Editing a minibinder against a Catellatospora HEAT repeat protein

The target was a HEAT repeat protein from Catellatospora.

Target sequence: MLYGPARSPLPQERRIAIFCTLHLLRQGQVEDTFALAEILAGDDHLMLASTTGGMLREAGKTDRARLLDYLDRNAATAPRVLLRAAIEHLEPEQRRHYLAFGR

Starting binder: GLSWKEIKKKLLKKYRKKFSPDVVKAVEEFVNSFRPQASIVLEALDKGKSKEEIVKLLKEKGGNYSDDFFKGLTEIIMLGFSEDDSSLLN

Computed backbone of the complex, before any changes:
């Protein structure tokens, strides 16, 4: 169970927890990725935030509605590097919308 | 060279010294799912290749995956063999 490691004091354990859900995303299973991203949403460690954002982007390819719901809840407070990665493939209007959160 | 089971066992032995059992299990499942790519990384590391050289090999031989995936896979595997424990705290 990866929720313990996602709360680890070791940034690299937190990163491994969410990155290692990628094989599940390729099988269409997004639940763990979104749950871990929620735990990590305020975590401002740069490499971890970038990884979390990238995983959200990938999960959003399967479940765009859940990606948008996550962003609605978290874009105002999430690290900018997480947000920029998560929205990379959204249309320009949607990217501008979420980048304006927390301004 | 070493079989997949032997190479994977070496990685997991290193991981058990650094990371929790849940992380070790997650990494095992992860590398099993990406066995061709993980084999490329582990064999190249045994030959002394750098991260950049390994990512280049993955782009050439590792199939149709993103640069972010190849970099992340390489970095995760290299963490097992790194002696720089301070990077775990950063």
């Amino acid at each position: 169970m990866l929720y313990g490691p996602a709360r680890s004091p070791l940034p690299q354990e937190r990163r491994i927890a969410i990155f290692c859900t990628l094989h599940l995303l390729r099988q269409g299973q997004v639940e763990d990725t979104f749950a871990l991203a929620e735990i990590l949403a305020g975590d401002d460690h740069l490499m971890l935030a970038s990884t979390t954002g990238g995983m959200l982007r990938e999960a959003g390819k399967t479940d765009r509605a859940r990606l948008l719901d996550y962003l609605d809840r978290n874009a105002a407070t999430a690290p900018r590097v997480l947000l920029r990665a998560a929205i990379e493939h959204l249309e320009p209007e949607q990217r501008r919308h979420y980048l304006a959160f927390g301004r | 060279g070493l079989s997949w089971k032997e190479i994977k066992k070496k990685l997991l032995k290193k991981y058990r010294k650094k990371f929790s059992p849940d992380v070790v299990k997650a990494v095992e499942e992860f590398v099993n799912s990406f066995r061709p790519q993980a084999s490329i990384v582990l064999e190249a590391l045994d030959k002394g290749k750098s991260k950049e050289e390994i990512v280049k090999l993955l782009k050439e031989k590792g199939g149709n995956y993103s640069d972010d995936f190849f970099k992340g896979l390489t970095e995760i595997i290299m963490l097992g063999f790194s002696e720089d424990d301070s990077s775990l705290l950063n």

Every structure and effect described here was computed, not measured.

The first candidate, L88V+L89F, changed two binder loop leucines that had no lasting contact with the target. With these edits, we saw looser predicted binding. V88 stayed unengaged while F89 lay against target R15, so the contacts did not explain the loss.

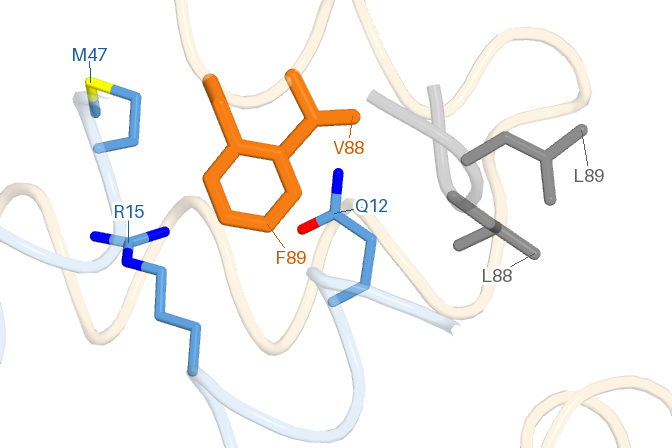
L88V+L89F with target Q12, R15 and M47, the old binder overlaid on the new pose; old side chains are gray, new ones orange and target residues blue. Here and below, any dashes link polar atoms that lie close in one sampled model; the description keeps to bonds found in a majority of the models.

F19Y altered a binder loop phenylalanine that rested on target E13 and I16. In this variant, the modelled interaction was greatly weakened. The tyrosine kept those neighbours and reached target Q12, but its hydroxyl may have been costly to bury without a hydrogen-bonding partner.

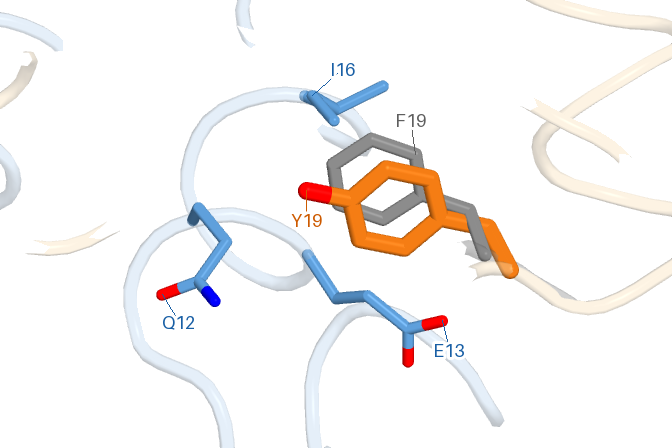
F19Y with target Q12, E13 and I16.

F69M+E75D changed the binder's fifth helix, where F69 touched target L22 and E75 formed a salt bridge with target R15. The pair made for a better predicted binder and became the running best. M69 spread across target F19, L22, G54, M55 and E58, and D75 kept the salt bridge. Binder S33 and S66 gained hydrogen bonds to target R26 and R57, respectively. Flexible methionine may have fitted where a rigid ring could not, though this candidate did not separate the edits.

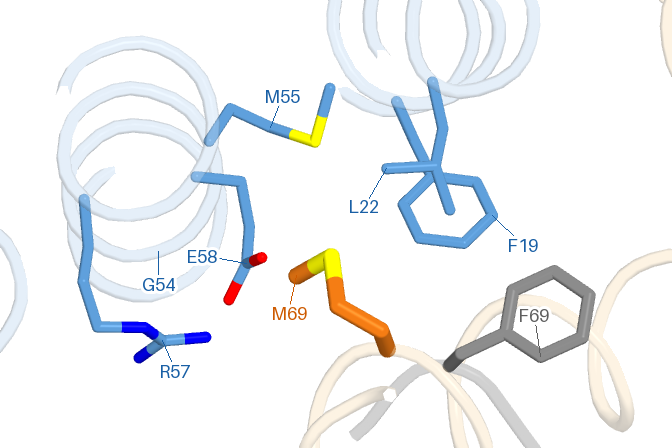
F69M with target F19, L22, G54, M55, R57 and E58.

N90Q lengthened the binder's terminal residue, which had no stable target contact. Introducing it left the predicted affinity essentially unchanged, and it was not kept. The glutamine found no steady partner either.

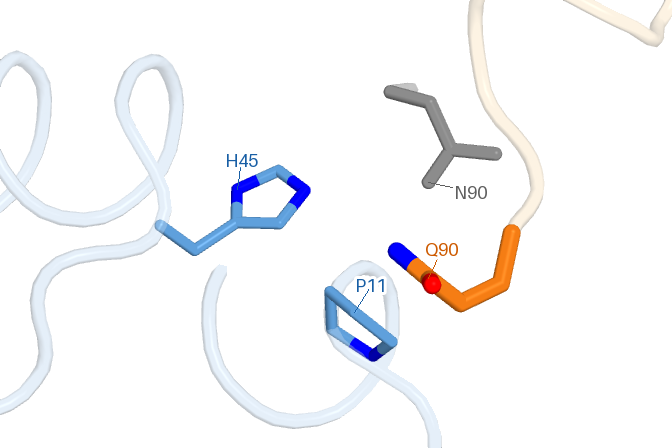
N90Q with target P11 and H45, the old binder overlaid on the new pose.

Q37G removed a side chain in the binder's third helix that only grazed target R26. The variant looked like a much worse binder than the running best in the prediction. Glycine made no lasting contact, and binder S33 lost its backbone hydrogen bond with target R26. Because glycine tends to loosen helices, the edit may have unsettled the neighbouring interface.

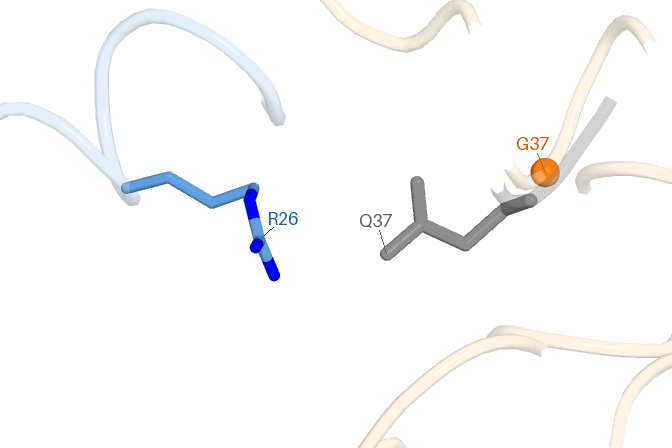
Q37G with target R26.

D22E+N90Q paired the terminal edit with a longer acid in the binder's second helix, where D22 leaned on target P5. The computed association was about as strong as in the running best, which stayed in place. E22 met the same proline and Q90 remained free, so the extra length apparently added nothing.

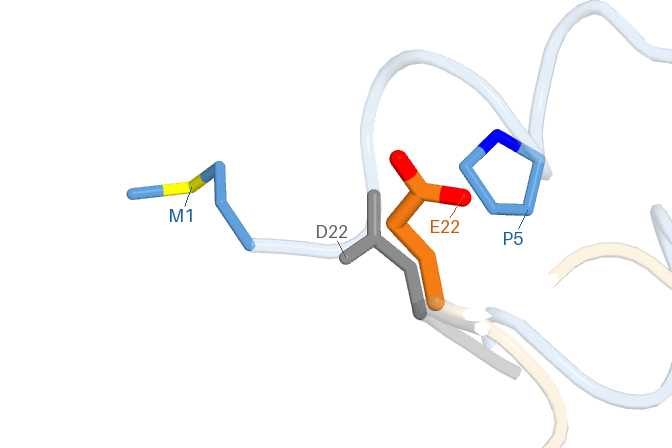
D22E with target M1 and P5.

F19D+F34H replaced two binder loop rings: F19 covered target Q12, E13 and I16, and F34 covered target L22, H23 and R26. Here we saw looser predicted binding. D19 brought a negative charge close to target E13, while H34 held only target H23. Charge repulsion and lost nonpolar contact could each have contributed.

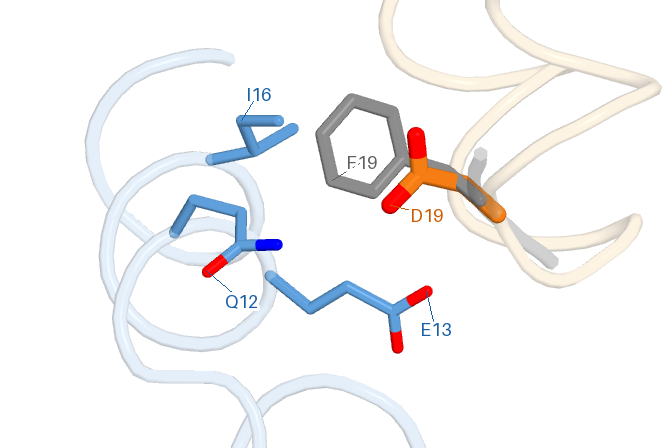
F19D with target Q12, E13 and I16.

M69Y+G72A enlarged the binder methionine lying among target F19, L22, G54, M55 and E58, along with a glycine that brushed target R15 and F19. The modelled interaction was sharply weakened. A72 settled against target F19, but Y69 retained only target L22, and binder S66 lost its hydrogen bond to target R57. A ring again seemed a poor fit at 69, although the alanine may have shared the blame.

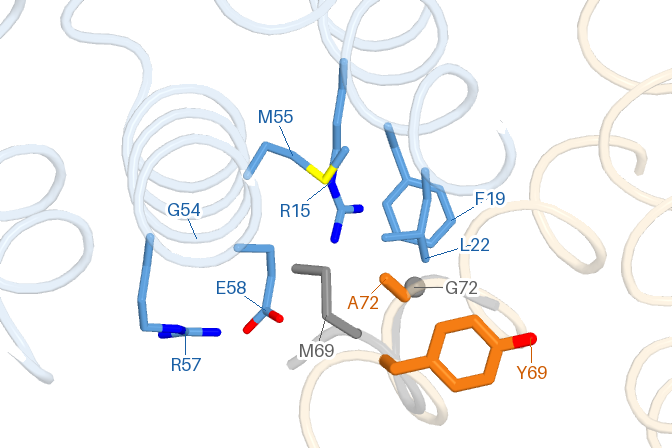
M69Y+G72A with target R15, F19, L22, G54, M55, R57 and E58.

V27D put an acid in the binder's second helix, replacing a valine in slight contact with target I16 and C20. This made for a far worse predicted binder. The variant could not be placed reliably on the target, leaving its contacts uncertain. A charge in these nonpolar surroundings may have disturbed the interface or the binder's fold.

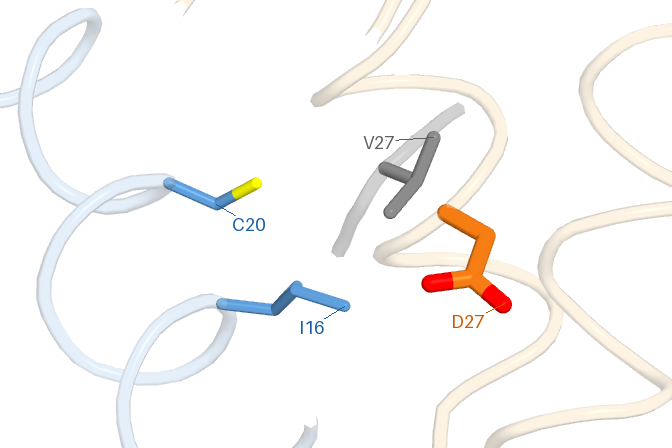
V27D with target I16 and C20, the variant overlaid on the earlier design's pose.

M69F+N90Q restored the original ring in place of the binder methionine and its broad contact around target F19 and L22, and again lengthened the free terminus. Introducing the pair decreased the predicted affinity. F69 touched only target L22, while Q90 made a backbone hydrogen bond with target H45. Since N90Q alone had been neutral, losing methionine was the likely cause.

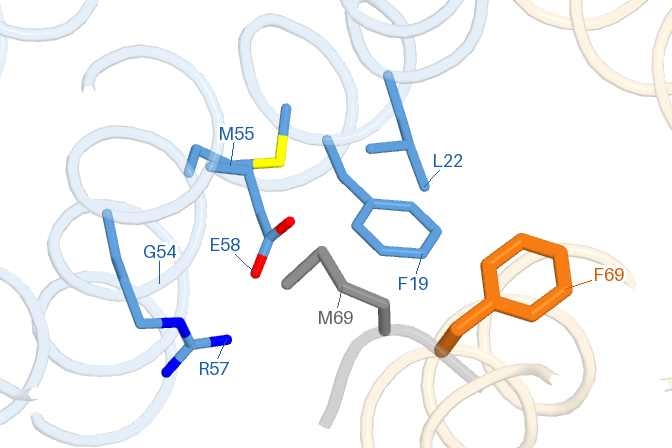
M69F with target F19, L22, G54, M55, R57 and E58.

A26L enlarged an alanine in the binder's second helix that skimmed target L2 and C20. In the prediction, it looked like neither a better nor a worse binder than the running best, and it was set aside. Leucine reached target L2, P5 and A17, suggesting that there was room here but little reward for filling it.

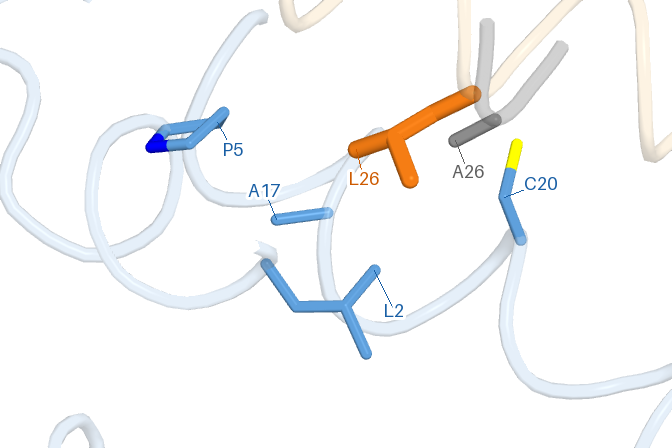
A26L with target L2, P5, A17 and C20.

S33E changed a serine in the same helix that touched target H23 and shared a backbone hydrogen bond with target R26. The computed association was weaker than in the running best. Glutamate stayed against H23 but lost the hydrogen bond and formed no salt bridge with the arginine. The larger side chain may have upset a close approach.

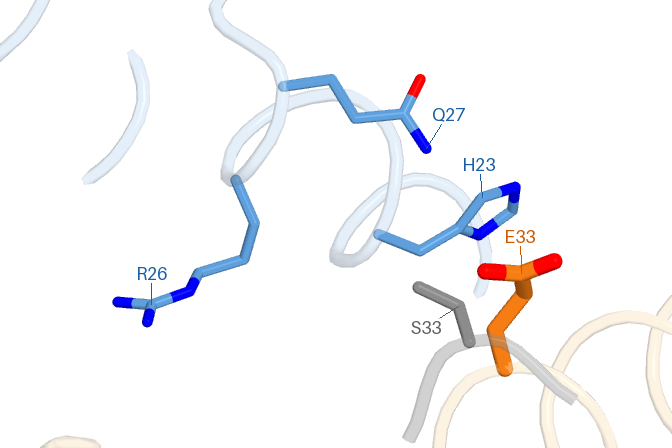
S33E with target H23, R26 and Q27.

S33V tried a branched, nonpolar replacement for that serine beside target H23 and R26. We saw looser predicted binding. Valine also kept H23 and lost the hydrogen bond, and binder F19 slipped off target I16. With two such different replacements faring alike, serine's small size or its hydroxyl probably mattered.

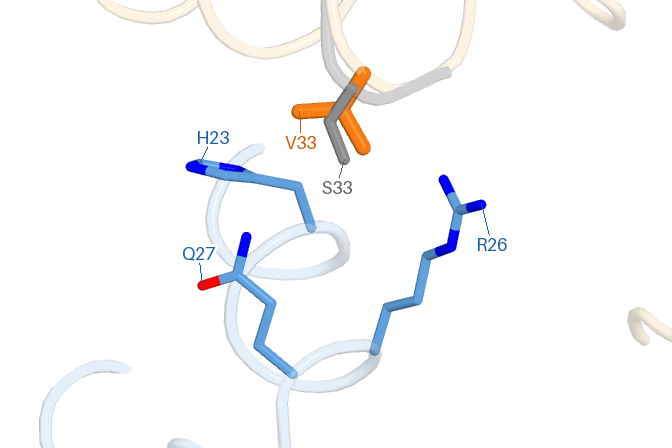
S33V with target H23, R26 and Q27.

D68N+D75E edited two acids in the binder's fifth helix, salt-bridged to target R57 and R15, respectively. The modelled interaction was greatly weakened. E75 still paired with R15, but neutral N68 only grazed R57 and target F19, and binder S66 lost its hydrogen bond to R57. The missing charge was a plausible cause, though the longer acid at 75 could have contributed.

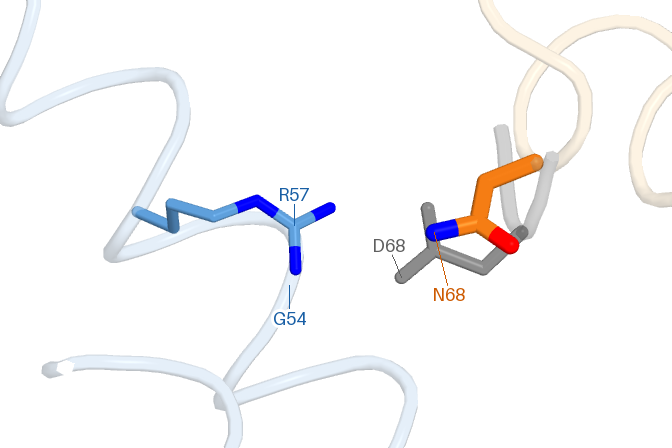
D68N with target G54 and R57.

F30S+M69F changed binder F30, which sat against target F19, C20 and L22, together with the methionine that shared target F19 and L22. The pair made for a far worse predicted binder. S30 scarcely reached target C20 and H23, while F69 kept only target F19 and L22. The drop exceeded that of M69F+N90Q, suggesting a further cost from losing the ring at 30.

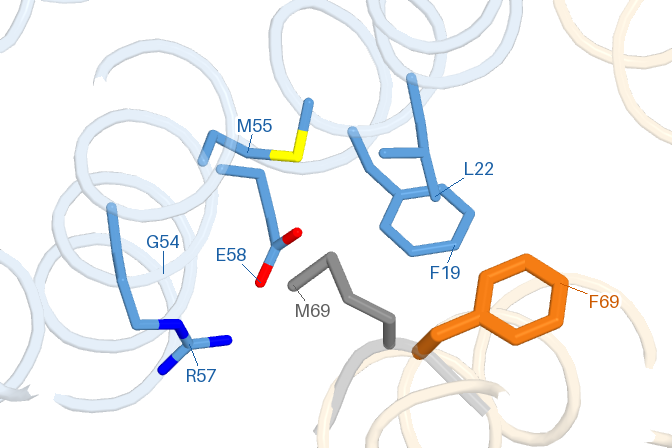
M69F with target F19, L22, G54, M55, R57 and E58.

D68G+N90S removed the binder acid paired with target R57 and shortened the unengaged terminal residue. Introducing these edits greatly decreased the predicted affinity. G68 only brushed target F19, and S90 stayed free. Binder S66 again let go of target R57, and binder M69 lost target F19 and G54. As with D68N, the salt bridge seemed to support the contacts around it, though glycine may also have loosened the helix.

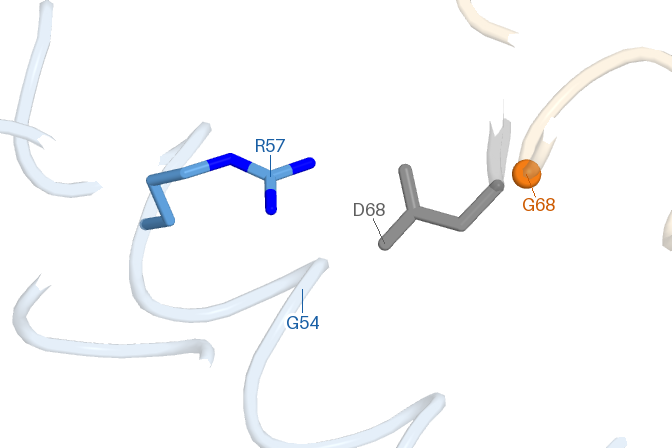
D68G with target G54 and R57.

G72D added an acid to the binder's fifth helix, where glycine had made only glancing contact with target R15 and F19. In the prediction, it looked like a better binder and became the running best. D72 formed a salt bridge with target R15, hydrogen-bonded to target T51 and nestled against target F19. These polar partners probably repaid the cost of placing a charge in the interface, even though binder D68 now lay near the like charge of target E88.

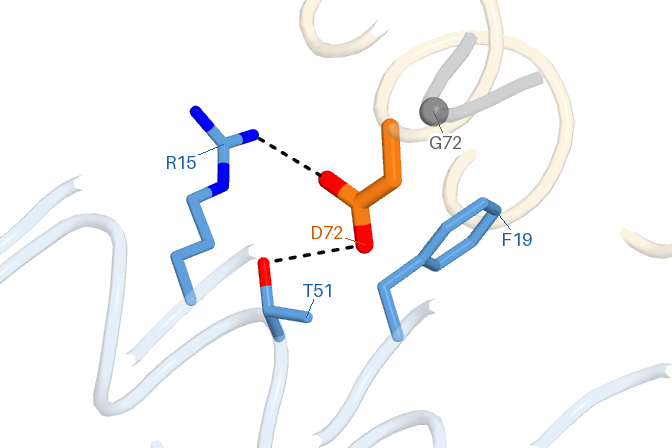
G72D with target R15, F19 and T51.

F30L+L88F shrank the binder ring resting on target F19, C20 and L22 and enlarged a loop leucine with no lasting contact. The computed association was weaker than in the running best. L30 no longer reached target L22, and F88 found no partner. As with serine, a smaller residue at 30 probably filled the site less well, although neither was tested alone.

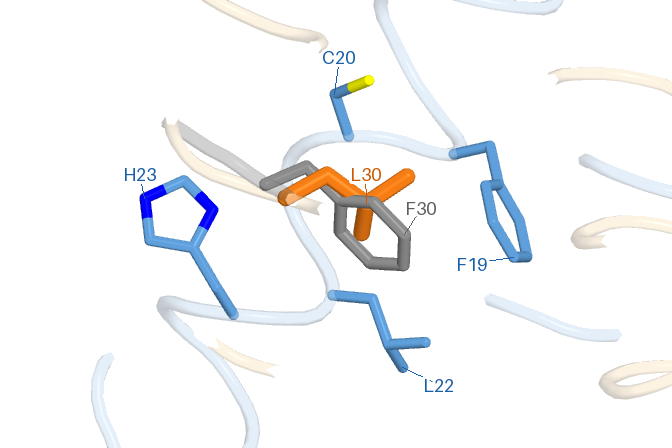
F30L with target F19, C20, L22 and H23.

S87I replaced a serine in the binder's tail that had no stable target contact. We saw essentially steady predicted binding, and the edit was not kept. I87 made a backbone hydrogen bond with target Q12 and binder L88 met target R15 and I16, but binder Y15 lost target I16. The gains and losses may have cancelled.

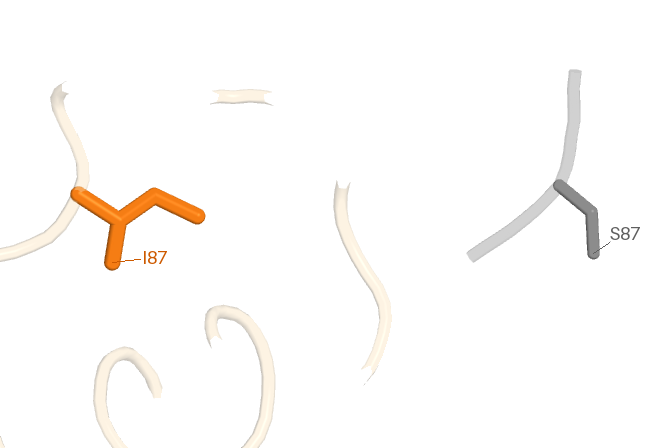
S87I, with the old binder overlaid on the new pose and no target residue close enough to draw.

The overall best design carried F69M+E75D+G72D. It was predicted to bind far better than the starting design, with a confidently modelled interface.

Final binder: GLSWKEIKKKLLKKYRKKFSPDVVKAVEEFVNSFRPQASIVLEALDKGKSKEEIVKLLKEKGGNYSDDMFKDLTDIIMLGFSEDDSSLLN

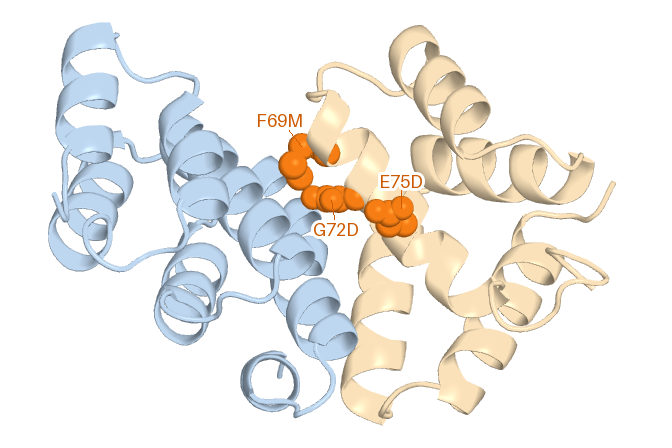
The final complex, with the target pale blue, the binder pale orange and side chains that differ from the start as orange spheres.

For this target, the predictions favor nonpolar cover over its I16, F19, C20 and L22, flanked by acids facing its arginines. On the binder, that means phenylalanine at 19 and probably at 30 and 34, with flexible methionine at 69. Binder V23, L73, I76 and L79 complete this surface but were never varied. Aspartate at 72 pairs with target R15 and T51, alongside an acid at 75, while aspartate at 68 holds target R57. Serine at 33 suits the approach to target H23 and R26.

The predictions argue against rings at binder position 69, polar groups at 19, a charge at 27, smaller residues at 30, bulkier ones at 33, glycine at 37 and loss of the acid at 68. Larger side chains at 22 and 26 and edits to the binder's tail brought no predicted gain, even when they added contacts.